Interviewer: The target is TsaA, a tRNA-Thr(GGU) m(6)t(6)A37 methyltransferase from the Terrabacteria group, or possibly one domain of it: MKDIKIQAIATVLKNEGQATIVLDEKYRQALLGLAGFSHLQMIWWAHEFDEPEMREITVMPAPYKKGPAEMGIFATRSPIRPNLLALSTVQVEAIDFDKGRLTVSGCDAHEGTPVLDLKPYTPSEDRIENPVVPEWCSHWPKSVETTGDFDWASEFNF

The starting binder is a nanobody: QVQLVESGGGLVQAGGSLRLSCAASGIKLPNYIVGWYRQAPGKERELVAGIIELLNLRYYADSVKGRFTISRDNAKNTVYLQMNSLKPEDTAVYYCAAYHLAMFGWSYWGQGTQVTVSS

Predicted structure:
Amino acid sequence: MKDIKIQAIATVLKNEGQATIVLDEKYRQALLGLAGFSHLQMIWWAHEFDEPEMREITVMPAPYKKGPAEMGIFATRSPIRPNLLALSTVQVEAIDFDKGRLTVSGCDAHEGTPVLDLKPYTPSEDRIENPVVPEWCSHWPKSVETTGDFDWASEFNF
Amino acid sequence: QVQLVESGGGLVQAGGSLRLSCAASGIKLPNYIVGWYRQAPGKERELVAGIIELLNLRYYADSVKGRFTISRDNAKNTVYLQMNSLKPEDTAVYYCAAYHLAMFGWSYWGQGTQVTVSS
Repeated sequence: MKDIKIQAIATVLKNEGQATIVLDEKYRQALLGLAGFSHLQMIWWAHEFDEPEMREITVMPAPYKKGPAEMGIFATRSPIRPNLLALSTVQVEAIDFDKGRLTVSGCDAHEGTPVLDLKPYTPSEDRIENPVVPEWCSHWPKSVETTGDFDWASEFNF
Repeated sequence: QVQLVESGGGLVQAGGSLRLSCAASGIKLPNYIVGWYRQAPGKERELVAGIIELLNLRYYADSVKGRFTISRDNAKNTVYLQMNSLKPEDTAVYYCAAYHLAMFGWSYWGQGTQVTVSS
């Protein structure tokens, strides 16, 4: 298989509970037309785990109390994975088109994180009305709005 | 309330040793990706060493291989970084971080402990 080259288009800065996505100047014009979308899909690189030994992990023992005894990495959202691509849905609070800065909330990436791509959240592409999941996670929240009230600590082994 | 508390930093001459500790409360460290990070003034934070007990995995940055050893004491819910043969370029604030194995965004950070290596 061919190697694929990807470059960051932005960097995350963190401010008092919010994040700012700061675009490289060459990509600022790519924000044209984003006004009015309340949410974006942010694709970022979990660079803090970018080491060969970590990228070779493909199976993880029992990460969830109610889940299988082993899970393949693609059945998880673990930062440990072959390609450290992470996907977050973020709420847009403000866009400074001139400076190429987006202020967002709901961002779990850390200060200094490379951002690889942004896509608008659109219901026609991103929302599945009646998804089916395995029984062991069927009690998880049904939308990002209710995820913060859920006791996630009780779902994980130790 | 989850807390990570680093200790063991200080001033040491080049060639000396320090042992850093990261004691956790509110989580069980063996179920987390635990990393020691460092940040020198004006530089980006970098991962120095990591341990994932459930995967029997230990990781070291090339700059510290053979000099630093990460270990754990599960009874004390503590992860250690033994730093030997210290060099002036190891001078930094050292942070302990714990990341959830299965979910992004679930991470905890300590406040940091200063390590200063004099020439």

What is the site like?

Designer: It includes the target's strand residues W44 and M60, helix residues E53, M54 and W152, and loops bearing E48, F49, S78, H110, F156 and F158. Nanobody numbering is sequential along the chain. Structures and outcomes are all computed: each effect on binding is a judgement drawn from a predicted interface, never a measurement.

Interviewer: The starting design has no reliable pose, so its contacts are unknown. Do L101F and F104P, in CDR3, bring stronger binding?

Designer: No, predicted binding weakens, and there is still no reliable pose. Contacts cannot explain the drop.

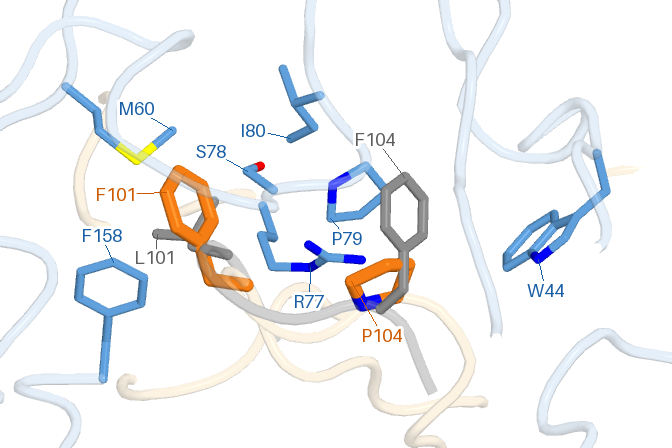
L101F and F104P near target W44, M60 and F158, with old side chains gray, new ones orange and target residues blue. Only one of the repeated predictions is pictured each time, with dashes for its possible hydrogen bonds; a bond that most other predictions lack is treated as absent in the text.

Interviewer: Summarise the consequence of L57D in CDR2 with G105D in CDR3, again on the starting design.

Designer: Reduced predicted binding. Two negative charges are added, but the binder remains unplaced, so the cause is unclear.

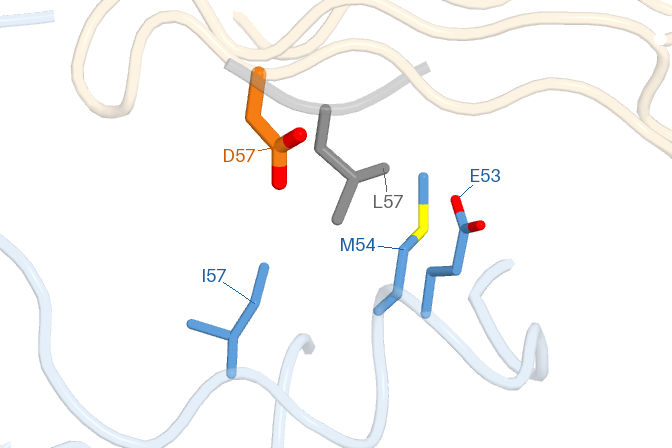
L57D beside target E53, M54 and I57.

Interviewer: Might A102M with S107R, replacing two small CDR3 residues, bind more poorly?

Designer: No, it should bind far better, and it becomes the running best. A pose emerges, with binder M102 nestled among target M60, P63, Y64, T76, S78, F156 and F158. Binder R107 forms a salt bridge with target E48 and rests on H110. A flexible hydrophobic chain in a pocket and a complementary charge both make sense, though this trial cannot divide the credit.

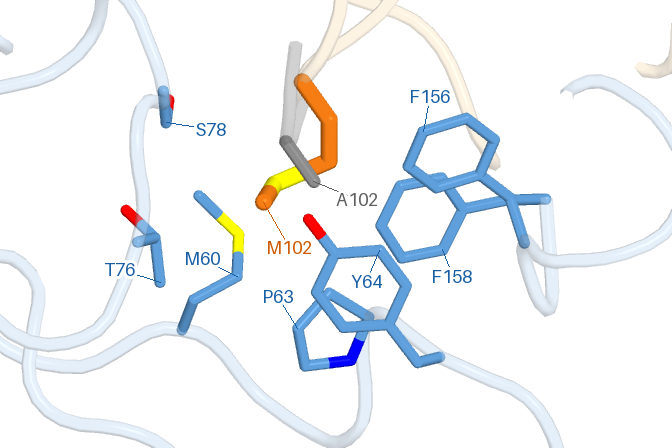
A102M among target M60, P63, Y64, F156 and F158.

Interviewer: Binder L54, in CDR2, now touches target P61 and F158. Binder L101 touches target M60 and F158, and its backbone hydrogen-bonds to S78. What happens with L54W and L101K?

Designer: Predicted binding deteriorates sharply, and the pose is lost. Tryptophan may be too bulky, or lysine's charge may be unwelcome among nonpolar neighbours.

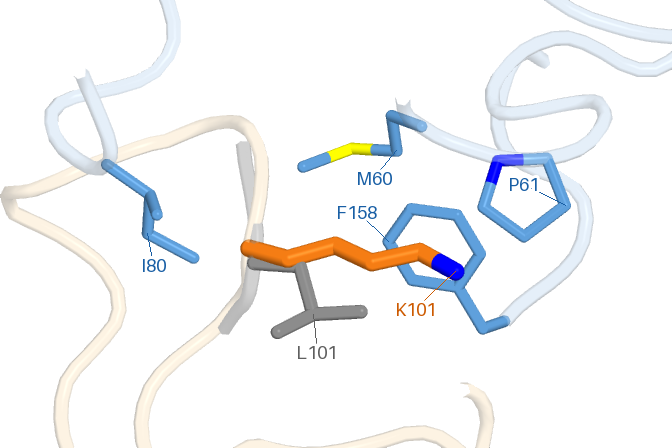
L101K near target M60, P61, I80 and F158.

Interviewer: Is a version with L101I and M102S, changing that same leucine and the pocket methionine, a better binder?

Designer: No, it is predicted to be far poorer, with no dependable pose. Serine would leave the pocket largely empty, a plausible cause, but isoleucine's branching could also contribute.

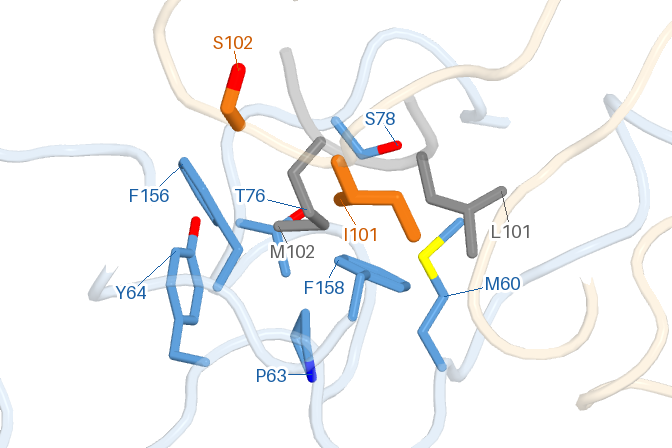
M102S and L101I near target M60, Y64, F156 and F158.

Interviewer: Does L101P alone, replacing the leucine against target M60 and F158, strengthen binding?

Designer: No, predicted binding roughly matches the running best, which stays. Proline keeps the target's S78 backbone bond and F158 contact but loses M60, and binder H100 loses its hydrogen bond to F158. The full leucine side chain appears dispensable.

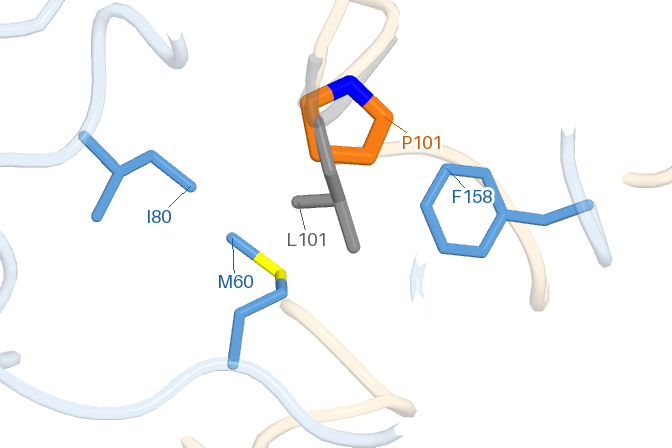
L101P beside target M60, I80 and F158.

Interviewer: Binder M103 leans on target F156, while R107 pairs with target E48 and touches H110. Summarise M103F with R107H.

Designer: Reduced predicted binding. The phenylalanine only grazes target F156. The histidine hydrogen-bonds to target H110, which binder Y99 now touches too, but the salt bridge is gone. Either loss could be responsible.

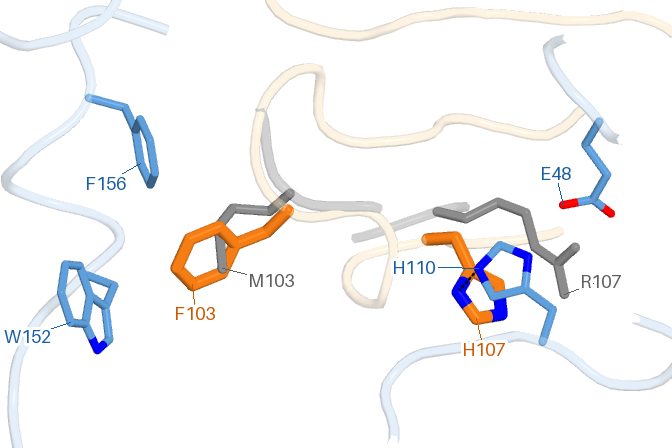
R107H and M103F near target E48, H110, W152 and F156.

Interviewer: Binder F104 lies against target W44, A46, F49, P79, A109 and H110, with a backbone hydrogen bond to H110. Might F104Y bind more poorly?

Designer: No, it should bind better, and it becomes the running best. Tyrosine keeps those contacts, also touches target E48, and hydrogen-bonds to the backbone of H47 and E48. Its hydroxyl probably satisfies polar groups at the edge of a pocket the ring already fills.

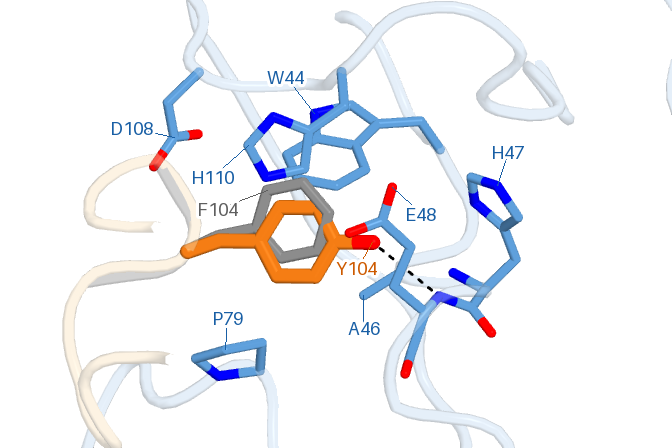
F104Y among target W44, A46, H47, E48, P79 and H110.

Interviewer: With Y104 in place, binder L101 touches target I80 as well as M60 and F158. What happens with L101P now?

Designer: Binding probably stays level, so leucine remains. Proline again holds target S78 and F158, while giving up M60 and I80. Binder H100 loses its hold on F158, and binder L54 picks up target P61, perhaps compensating.

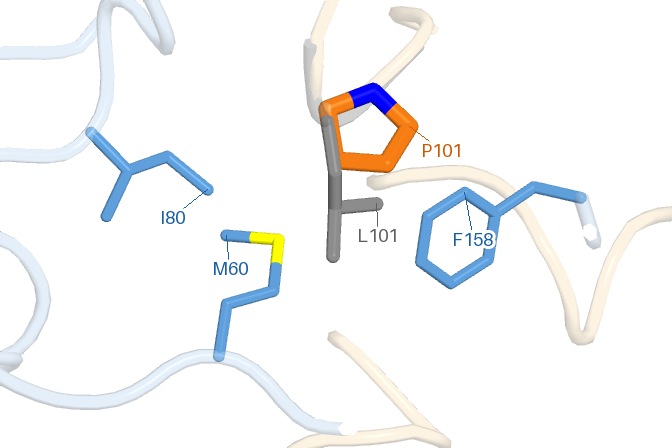
L101P near target M60, I80 and F158.

Interviewer: Binder L57 rests on target E53 and I57, and Y104 fills the pocket by target W44 and F49. Is L57F with Y104N better?

Designer: No, it is predicted to be far poorer. Asparagine keeps target W44, P79 and the H110 bond and gains a bond to D108's backbone, but loses the other pocket contacts. Phenylalanine trades target I57 for M54, while binder Y59 leaves E53 and M54 and hydrogen-bonds to E51. Losing the ring at 104 is a likely cost, though both regions are disturbed.

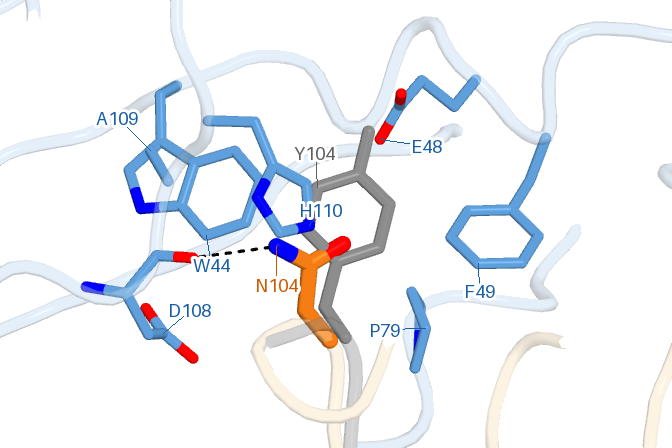
Y104N among target W44, E48, F49, P79, D108 and H110.

Interviewer: Binder H100, in CDR3, lies against target F156 and F158 and hydrogen-bonds to the latter's backbone. Does H100S strengthen binding?

Designer: No, predicted binding weakens greatly, and no reliable pose survives. The L101P variants lose that hydrogen bond with little effect, so the ring probably matters more, through packing or by supporting the loop.

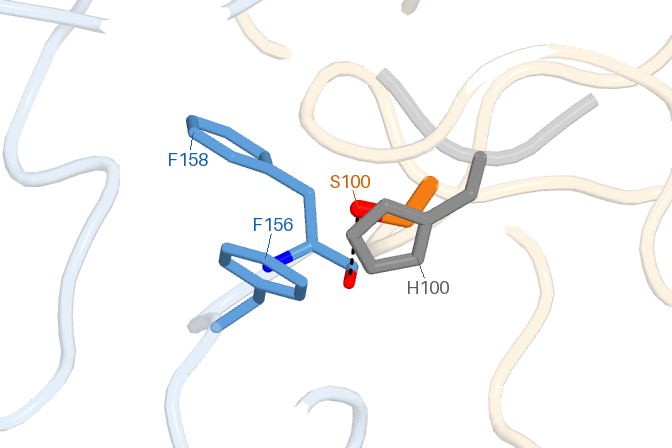
H100S beside target F156 and F158.

Interviewer: Binder I33, in CDR1, contacts target F49, M54 and I80, and R107 still pairs with target E48. Summarise I33Y with R107P.

Designer: Greatly reduced predicted binding. The new tyrosine keeps only target M54, and proline makes no lasting contact. Binder Y59 and Y99 lose interactions too, despite new ones from Y104 and W106 to target H110. Crowding at 33, the missing charge and a constrained backbone are all candidates.

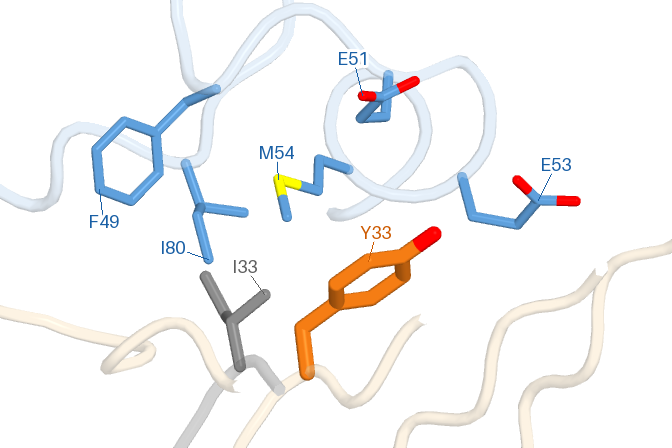
I33Y near target F49, M54 and I80.

Interviewer: Binder W106, in CDR3, covers target W152, A153 and F156. Might W106E bind more poorly?

Designer: Yes, poorer binding is expected. Glutamate finds no steady partner, and binder Y99 and Y104 lose their hydrogen bonds to target E48. Binder M103 and R107 gain contacts, but a charged chain seems a poor replacement for a broad ring on this hydrophobic patch.

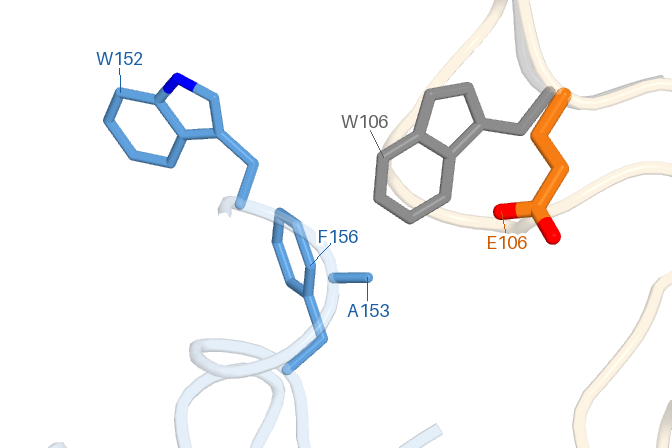
W106E beside target W152, A153 and F156.

Interviewer: What happens when L57P replaces the binder leucine resting on target E53 and I57?

Designer: Predicted binding deteriorates sharply. Proline makes no stable contact, binder Y59 loses target M54, and binder Y99 loses its bond to target E48. Besides removing packing, proline may distort CDR2.

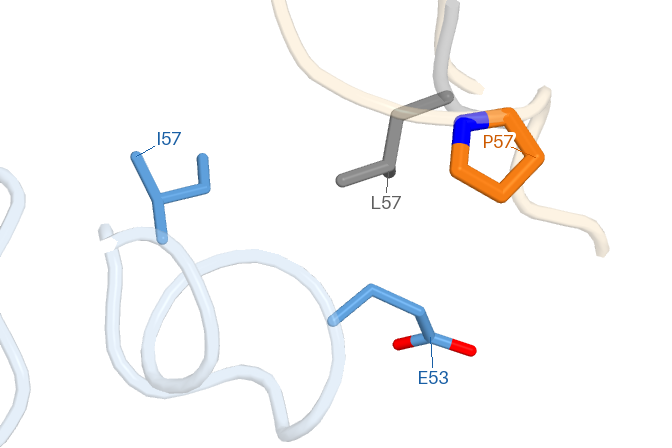
L57P beside target E53 and I57.

Interviewer: Is L57Y, at that same position, better than the running best?

Designer: No, it is predicted to be poorer. Like phenylalanine, tyrosine touches target E53 and M54 instead of E53 and I57, and binder Y59 loses E53 and M54. An aromatic ring here seems to displace its neighbour.

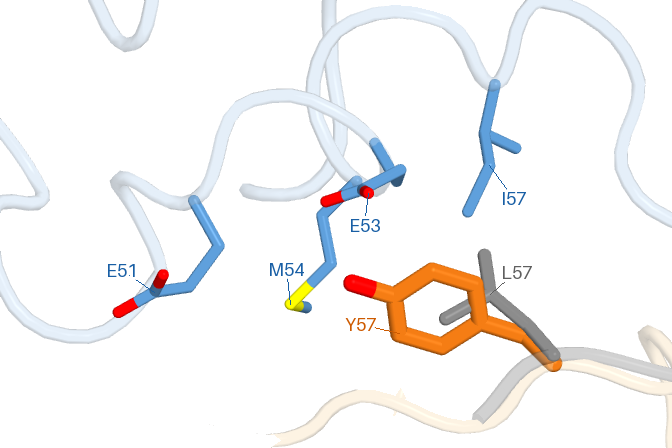
L57Y near target E51, E53, M54 and I57.

Interviewer: Binder N31, in CDR1, touches target F158, as does L101 alongside M60 and I80. Does N31K with L101P strengthen binding?

Designer: No, predicted binding is about equal, and neither substitution is kept. Lysine retains target F158 and adds a hydrogen bond to N157's backbone, while proline behaves much as before. The extra bond apparently buys little, perhaps because it is exposed to water.

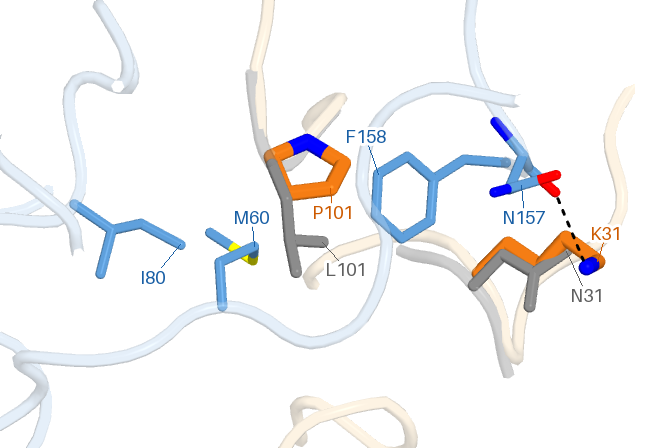
L101P and N31K near target M60, I80, N157 and F158.

Interviewer: Summarise L101P with R107N, which replaces that leucine and the arginine paired with target E48.

Designer: Reduced predicted binding. Proline keeps target S78 and F158. Asparagine hydrogen-bonds to target H110 but leaves E48. Since L101P alone is neutral, R107N is the likely cause, consistent with every trial that removes this salt bridge faring worse.

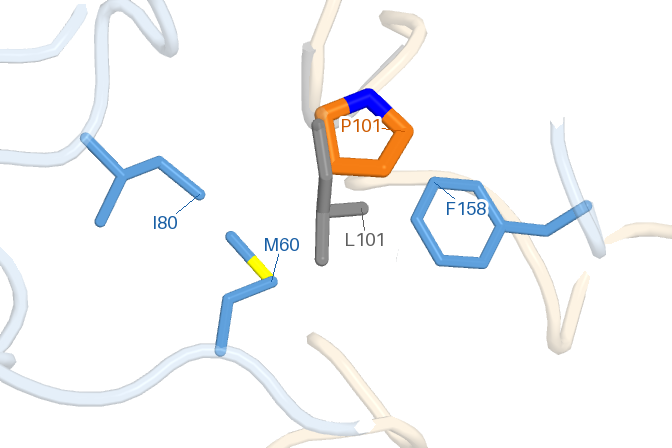
L101P alongside target M60, I80 and F158.

Interviewer: Which design is best overall?

Designer: The one carrying A102M, F104Y and S107R. It is predicted to bind far better than the start, with moderate confidence in its interface. Its sequence is: QVQLVESGGGLVQAGGSLRLSCAASGIKLPNYIVGWYRQAPGKERELVAGIIELLNLRYYADSVKGRFTISRDNAKNTVYLQMNSLKPEDTAVYYCAAYHLMMYGWRYWGQGTQVTVSS

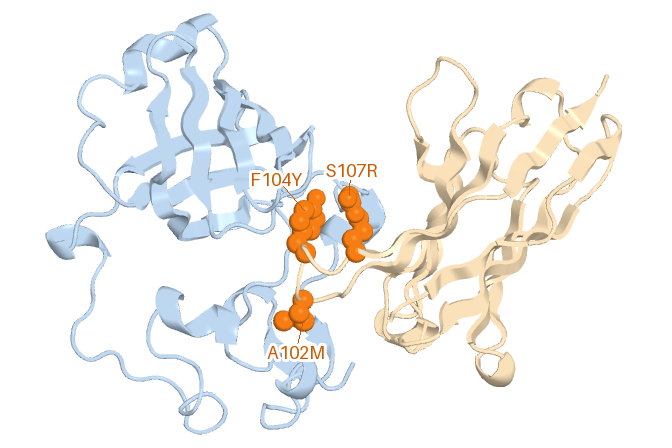
The final complex, with the target pale blue, the binder pale orange and the side chains substituted at 102, 104 and 107 as orange spheres.

Interviewer: What does this target want from a binder?

Designer: The predictions favor an interface carried by CDR3. They favor methionine at 102 in the pocket by target M60 and Y64, tyrosine at 104 for both packing and bonds to the target's backbone, and arginine at 107 opposite target E48. The rings of binder H100 and W106 suit the target's aromatic C-terminal region, while 101 accepts leucine or proline. In CDR2, leucine at 57 fits beside binder Y59.

They disfavor serine at 100, glutamate at 106, proline or an aromatic ring at 57, and giving up the salt bridge at 107. Small polar residues at 102 or 104 and added bulk at binder 33 or 54 also look unfavorable, though that evidence comes only from paired substitutions.